Fitting a helical minibinder to a bacterial heme-binding protein

How can a small helical protein cover a surface where hydrophobic side chains lie among charges and exposed loop backbone? Burying nonpolar atoms is favorable, but polar groups that lose their water need new partners. That is the problem at this site on a bacterial heme-binding protein. Every structure below, and every gain, loss or tie, comes from computation rather than measurement.

Target sequence: MKLQLALLSTLLATGLLHADHHASPPVSSRSTLTLDGAKKVLAAAEAFARANGAGPSIAIVDEGGHLIAFTRPEGGFVAGANVSIGKARTAAIFKKPTKDFEEIVNKGRFTMTALPDFTPLQGGVPITVAGQVVGAIGVSGAKSAQQDEEVAMAGARAIAETKLTQAAQ

Starting binder, the first lead: SDLEEIDREMATVLAMFNSRELSPRGQRELLRRARAMLRAVERAIRRYGSDPDLDEARDFARQVIRVIEEAIRAQ

In silico complex, binder last:
């Protein structure tokens, strides 16, 4: 069973796609996280981690879950790098903190059938600007899963008040 | 070292857990590996104390075990 296929099937069954030809343009615009934005997020997350005695792996991804920026501490588990990237991607794709999926899995309601790179561990959060998810941050290797999330939130807050502009720069 | 072994096994378990689809045989192998990893992590925590990498490996192994046990039971 695939979560994405279930959502698409529901839309087709309700006829929503048939209704779109009245008003929907074929393309639209949306904001995306820039490299400079990702660097600000990363710097804020690193500063928070250092201030709290932690040196975690930190991954910043765009809205599609593609990596923009990454840092890894000296030493530690190499697998932690993959975990931080996975947390970021999961938060971006599902537009939710990965803590939410950890709770679902802990209640025994998740199946493994369809989600490559799905990482249901606390420490991934969306980066939201003006109500729009523009990317996500994933953190692994702080002092606890809760601190991983706190580091991620500190990063995401660094650009949360950014005003969105039109693409006509 | 036993920490390096846990690191490698965590990478393997993560890759298997994130694979597109597992056969029933693959699910049983993943379950076996996750259980072995959990035991190794618990021994390491007793020996070295808690640390972020070990705690996360333990939590992940527990999640994999829970998910796979449910998937097998639902068959």
């Amino acid at each position: 069973m695939k979560l994405q296929l279930a959502l698409l099937s529901t839309l087709l069954a309700t006829g929503l796609l048939h209704a779109d030809h009245h008003a929907s343009p074929p393309v639209s615009s949306r904001s995306t996280l820039t490299l400079d934005g990702a660097k600000k997020v990363l710097a804020a997350a690193e500063a928070f981690a250092r201030a709290n005695g932690a040196g975690p792996s930190i991954a910043i991804v765009d809205e599609g879950g593609h990596l923009i920026a990454f840092t890894r501490p000296e030493g530690g588990f190499v697998a932690g790098a993959n975990v931080s990237i996975g947390k970021a991607r999961t938060a971006a794709i599902f537009k939710k903190p990965t803590k939410d999926f950890e709770e679902i899995v802990n209640k025994g309601r998740f199946t493994m059938t369809a989600l490559p790179d799905f990482t249901p561990l606390q420490g991934g959060v969306p980066i939201t600007v003006a109500g729009q998810v523009v990317g996500a941050i994933g953190v692994s290797g702080a002092k606890s899963a809760q601190q991983d999330e706190e580091v991620a939130m500190a990063g995401a807050r660094a650009i949360a008040e950014t005003k969105l502009t039109q693409a006509a720069q | 070292s036993d920490l390096e072994e846990i690191d490698r096994e965590m990478a393997t378990v993560l890759a298997m857990f994130n694979s597109r689809e597992l056969s029933p045989r693959g699910q049983r192998e993943l379950l076996r590996r996750a259980r072995a990893m959990l035991r190794a992590v618990e021994r390491a925590i007793r020996r070295y104390g808690s640390d972020p990498d070990l705690d996360e490996a333990r939590d992940f192994a527990r999640q994999v075990i829970r998910v796979i046990e449910e998937a097998i039971r639902a068959q």

Candidate 1 is D53I. Asp53, in binder helix 3, rests against target Gly76 and Phe77 and hydrogen-bonds to the Phe77 backbone. Claim: this variant is a better predicted binder than the current lead. Agree or disagree?

Prediction: Disagree; it binds worse. No reliable pose emerges, but isoleucine's side chain cannot hydrogen-bond, which may explain the loss.

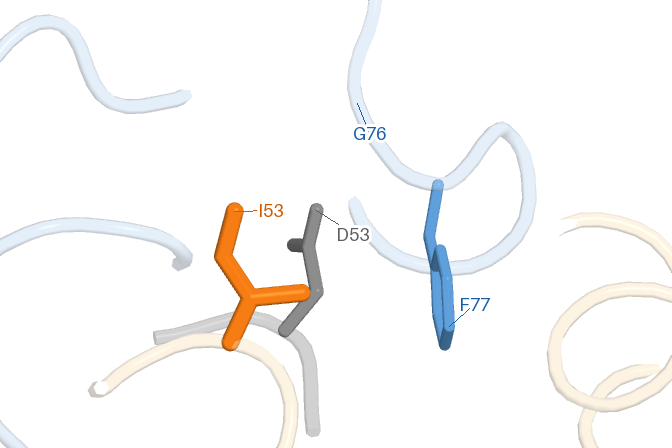
D53I overlaid on the earlier pose near target Gly76 and Phe77, with the old side chain gray, the new one orange and target residues blue. Throughout, dashed lines are the polar contacts of just the one model drawn; the text goes by what most predictions agree on, which may be fewer bonds.

Candidate 2 is E56T. Glu56, in binder helix 3, forms a salt bridge with target Lys87 and a hydrogen bond with Ser140, close to the like-charged Asp148. True or false: the variant is expected to bind less well than the current lead?

Prediction: False; it binds about as well, and is not kept. Thr56 touches target Gly141 and the binder shifts, gaining contacts with target Leu121, Phe110 and Phe77 while shedding others. That rearrangement may offset the missing salt bridge.

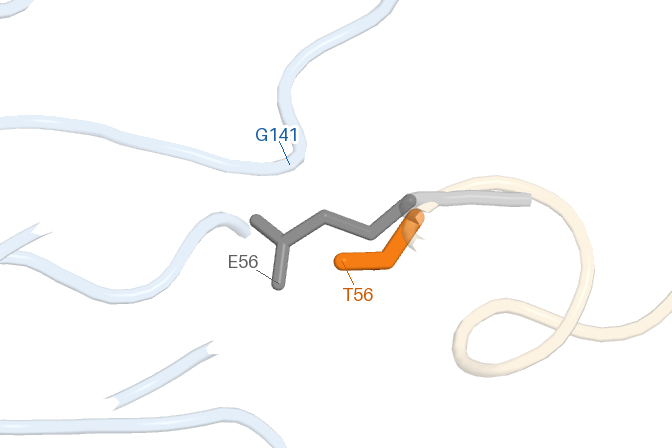
E56T beside target Gly141, with the old binder laid onto the new pose.

Candidate 3 is A11L. Ala11, in binder helix 1, only grazes target Ala79. Would you expect a gain or a loss for binding?

Prediction: A large gain, and A11L is carried forward. Leu11 reaches target Val78, Ala79 and Asn82, probably filling space that a methyl group leaves empty. Binder Phe17 also picks up target Phe118, and binder Arg66 meets target Val105.

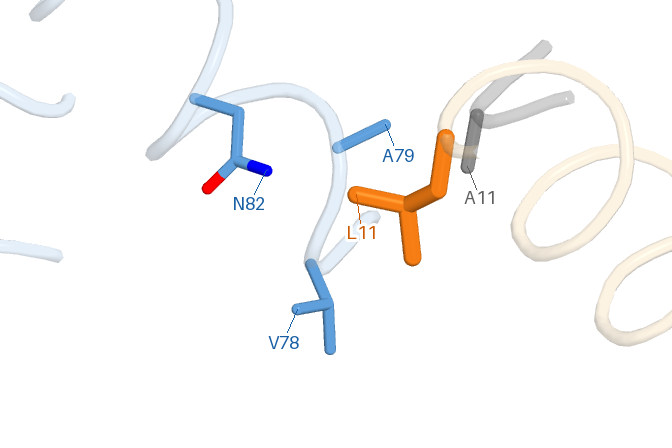
A11L with target Val78, Ala79 and Asn82.

Candidate 4 is P52M. Pro52, in binder helix 3, lies against target loop residues Gly141 and Ala142. How is modelled binding affected?

Prediction: Very negatively. The binder cannot be placed with confidence. Proline's compact ring may shape the helix and suit this loop better than a long, flexible methionine.

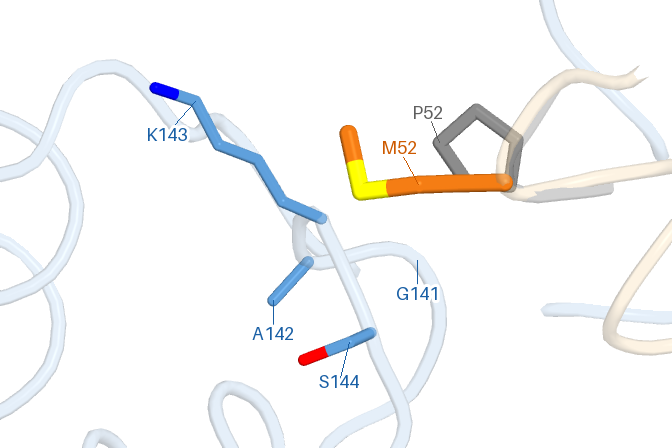
P52M overlaid on the earlier pose near target Gly141, Ala142, Lys143 and Ser144.

Candidate 5 is D53I again, now alongside Leu11. Binder Asp53 still touches target Gly76 and bonds to the Phe77 backbone. How should its predicted binding rank against the current lead?

Prediction: Far below. Again there is no trustworthy pose, so the added packing from Leu11 apparently cannot make up for losing aspartate.

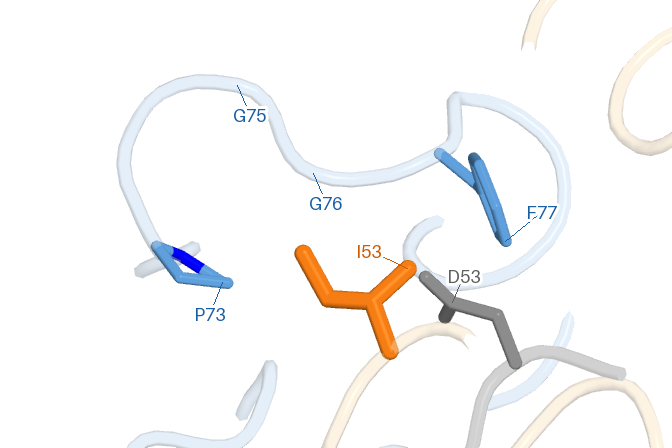
D53I with target Pro73, Gly75, Gly76 and Phe77.

Candidate 6, D53G, removes the same binder side chain from target Gly76 and Phe77. Claim: modelled binding improves on the current lead. Agree or disagree?

Prediction: Disagree; it is much worse, with no dependable pose. Crowding alone therefore seems unlikely to explain this position. Glycine gives up the hydrogen bond and may also loosen the helix.

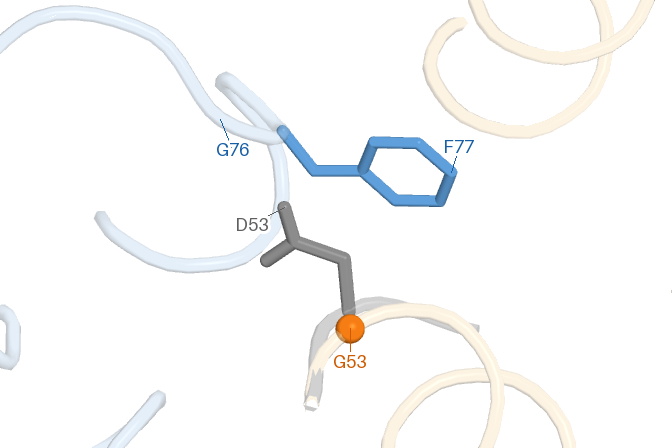
D53G overlaid on the earlier pose near target Gly76 and Phe77.

Candidate 7, D53F, puts an aromatic ring where binder Asp53 meets target Gly76 and Phe77. True or false: computed binding falls short of the current lead?

Prediction: True, it binds less well. Phe53 touches target Phe77, but the hydrogen bond and Gly76 contact disappear, and binder Ile6 loses hold of Phe77. Nonpolar contact seems an incomplete substitute.

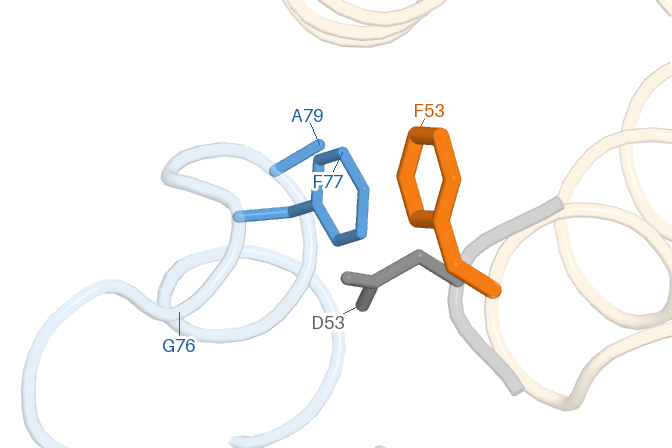
D53F with target Gly76, Phe77 and Ala79.

Candidate 8 is Q63W+E70Y, both in binder helix 3. Gln63 contacts target Val105 and Pro120, while Glu70 contacts target Phe110. Is the pair a predicted gain or loss?

Prediction: A large loss. Trp63 adds target Thr113 and Leu121 to the old contacts, and Tyr70 stays on Phe110, while binder Phe17 and Arg66 lose target Phe118 and Val105, respectively. These contacts do not readily explain so large a drop, and neither mutation can be blamed alone.

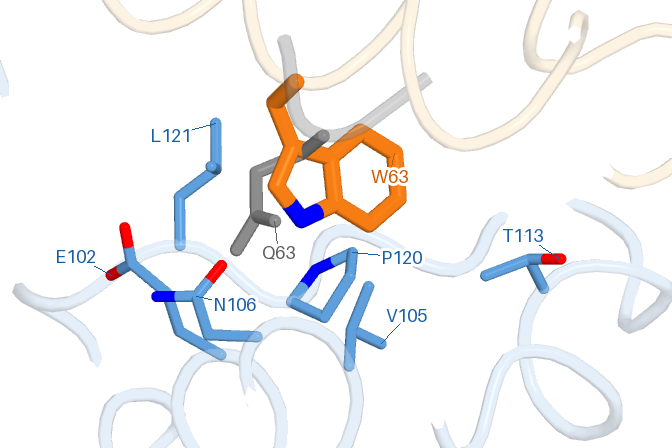
Q63W with target Glu102, Val105, Asn106, Thr113, Pro120 and Leu121.

Candidate 9, D53E, lengthens the binder acid that touches target Gly76 and bonds to the Phe77 backbone. How does computed binding respond?

Prediction: Negatively. Glu53 keeps those interactions, but binder Pro52 loses target Gly141. Accommodating the extra methylene may nudge this end of the helix, suggesting that length matters as well as charge.

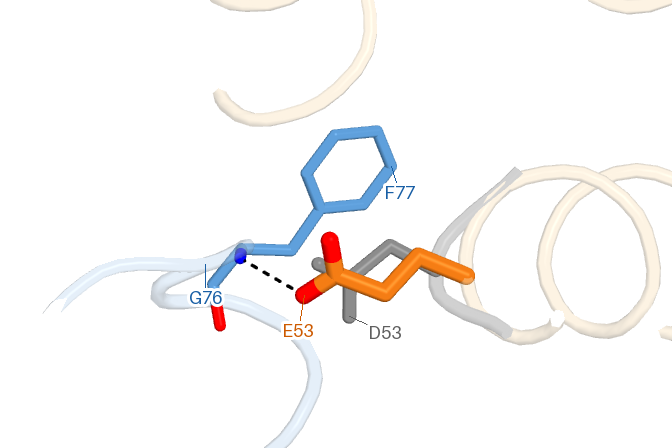
D53E with target Gly76 and Phe77.

Candidate 10, E56Y, replaces the binder glutamate paired with target Lys87 and Ser140. Where should its expected binding rank against the current lead?

Prediction: Far below, and its placement is uncertain. Tyrosine loses the salt bridge and may be too bulky for the compensating shift seen with threonine.

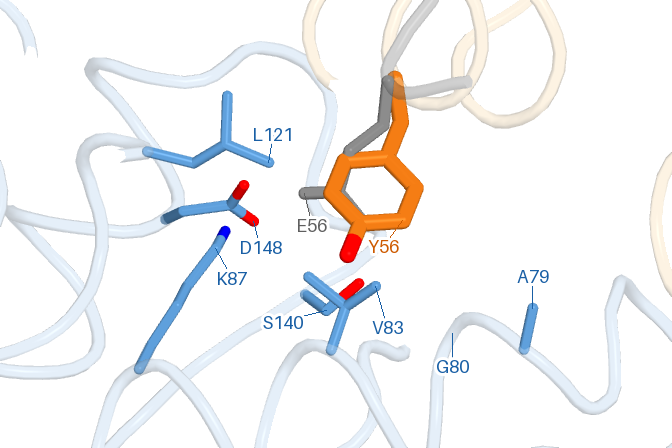
E56Y overlaid on the earlier pose near target Ala79, Gly80, Val83, Lys87, Leu121, Ser140 and Asp148.

Candidate 11 is M10L. Met10, in binder helix 1, sits against target Ala79. Claim: this variant is a better predicted binder than the current lead. Agree or disagree?

Prediction: Agree, it binds better, and M10L joins A11L. Leu10 still touches Ala79. Binder Leu14 and Glu56 now reach target Val83, although Leu11 loses target Val78. The less flexible leucine may seat the helices more favorably.

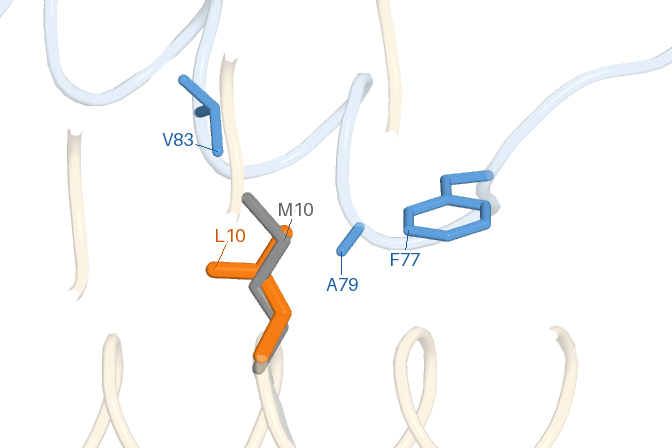
M10L with target Phe77, Ala79 and Val83.

Candidate 12 is E56I. Binder Glu56 now touches target Val83 as well as Lys87 and Ser140. True or false: the variant no longer matches the current lead in modelled binding?

Prediction: True, it binds far less well, without a credible pose. Isoleucine branches like threonine but has no hydroxyl, so it probably suits these polar neighbors poorly.

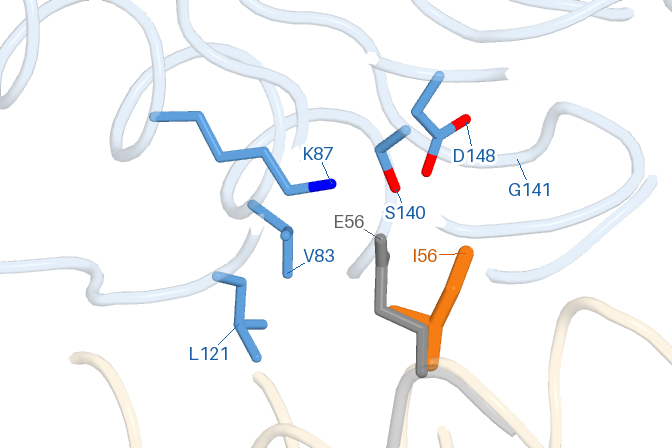
E56I overlaid on the earlier pose near target Val83, Lys87, Leu121, Ser140, Gly141 and Asp148.

Candidate 13 is R20K. Arg20, in a binder loop, brushes target Ala114 and Pro116. Would you expect a gain or a loss?

Prediction: Seemingly neither; it is a wash, and arginine stays. Lys20 skims Pro116, and binder Arg66 gains a hydrogen bond to the target Asn106 backbone. Exchanging positive residues at the rim probably matters little.

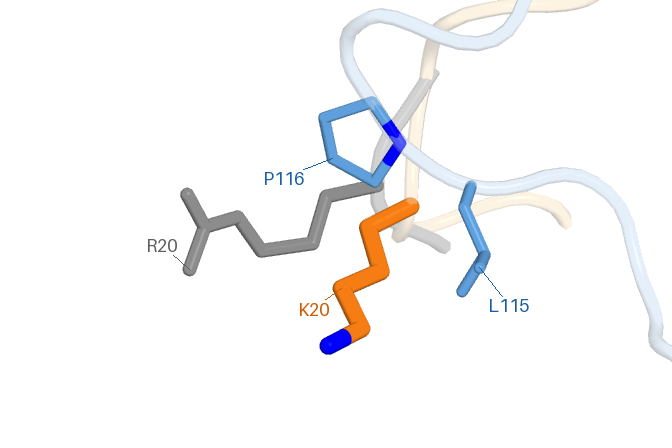
R20K with target Leu115 and Pro116.

Candidate 14 is L14F. Leu14, in binder helix 1, leans on target Asn82 and Val83. How is predicted binding affected?

Prediction: It isn't, really, so leucine stays. Phe14 keeps both partners, suggesting room for either hydrophobe. New hydrogen bonds from binder Asn18 and Arg20 to the target backbone bring no evident benefit.

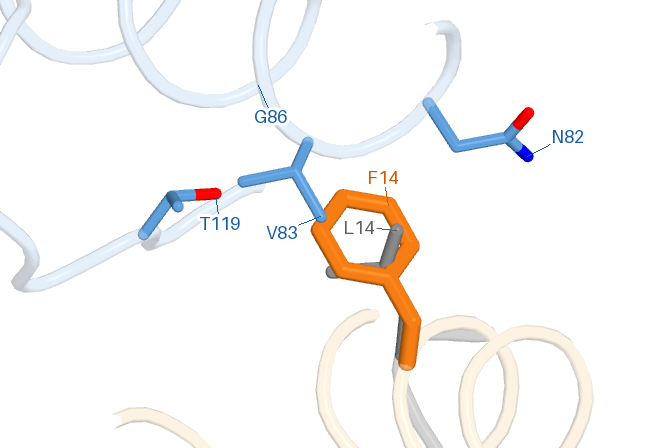
L14F with target Asn82, Val83, Gly86 and Thr119.

Candidate 15 is E56D+D59L, both in binder helix 3. Glu56 engages target Val83, Lys87 and Ser140, while Asp59 sits near the like charge of target Glu102. How should its computed binding rank against the current lead?

Prediction: Far below. No convincing pose is found. Aspartate may be too short to reach Lys87 and Ser140, but its effect cannot be separated from the leucine's.

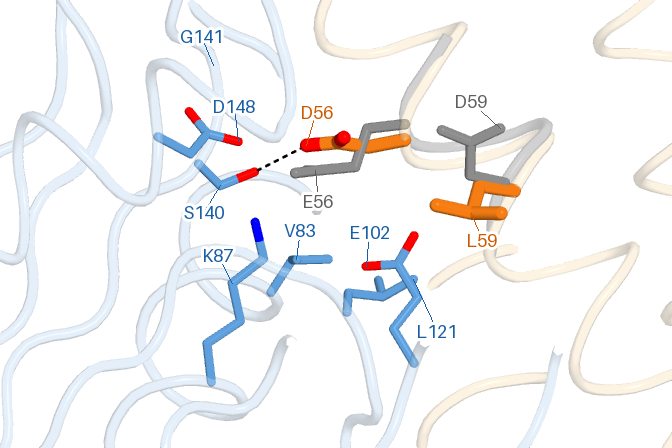
E56D+D59L with target Val83, Lys87, Glu102, Leu121, Ser140, Gly141 and Asp148.

Candidate 16 is D59R+Q63I. Binder Asp59 faces target Glu102; binder Gln63 touches target Glu102, Val105 and Pro120 and hydrogen-bonds to Asn106. Claim: the pair improves predicted binding over the current lead. Agree or disagree?

Prediction: Agree, it binds better, and both mutations are kept. Arg59 forms a salt bridge with Glu102, Ile63 retains the packing without the hydrogen bond, and both reach target Leu121. Turning repulsion into attraction and burying more nonpolar surface may each help, though neither is tested alone.

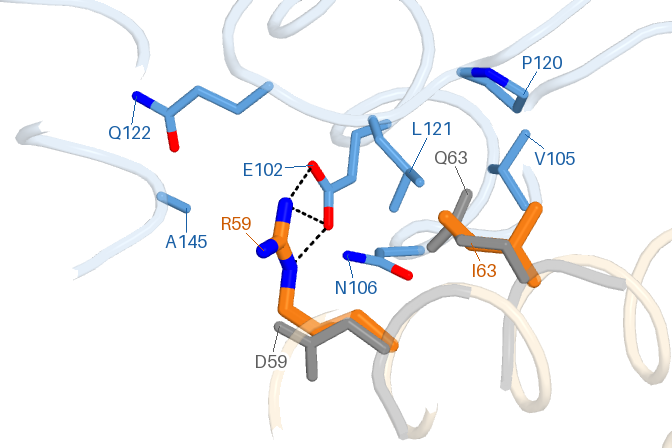
D59R+Q63I with target Glu102, Val105, Asn106, Pro120, Leu121, Gln122 and Ala145.

The best design overall carries M10L+A11L+D59R+Q63I and is predicted to bind far better than the start, with a confidently modelled interface.

Final sequence: SDLEEIDRELLTVLAMFNSRELSPRGQRELLRRARAMLRAVERAIRRYGSDPDLDEARRFARIVIRVIEEAIRAQ

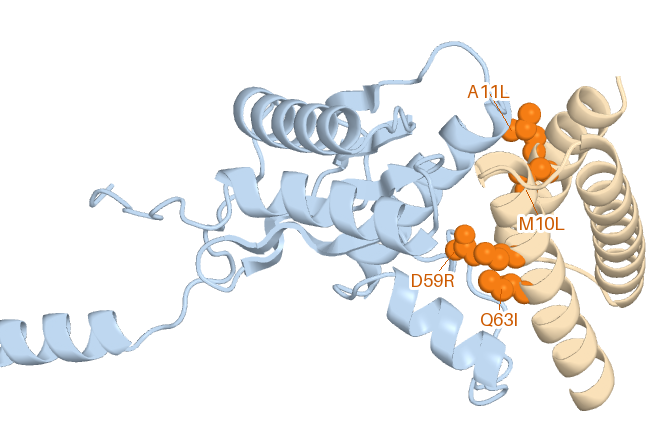
The final complex, with the target pale blue, the binder pale orange and side chains that differ from the start as orange spheres.

What does this target want? On binder helix 1, the predictions favor leucines at 10 and 11 over the target's Ala79 and Asn82 patch, with leucine or phenylalanine at 14. Binder Asp7 and Asn18 bond to target backbone, and binder Ile6, Phe17, Phe60 and Val67 supply packing, though none of these is varied.

On binder helix 3, the predictions favor Pro52 against the target's Gly141 loop, Asp53 at the target's Phe77 backbone, and Glu56 beside target Lys87 and Ser140. They also favor binder Arg59 and Ile63 together, facing target Glu102 and Leu121. They argue against methionine at 52, any tested replacement at 53, and isoleucine or tyrosine at 56, where small, polar threonine is tolerated in the starting design. The pairs Q63W+E70Y and E56D+D59L are likewise disfavored.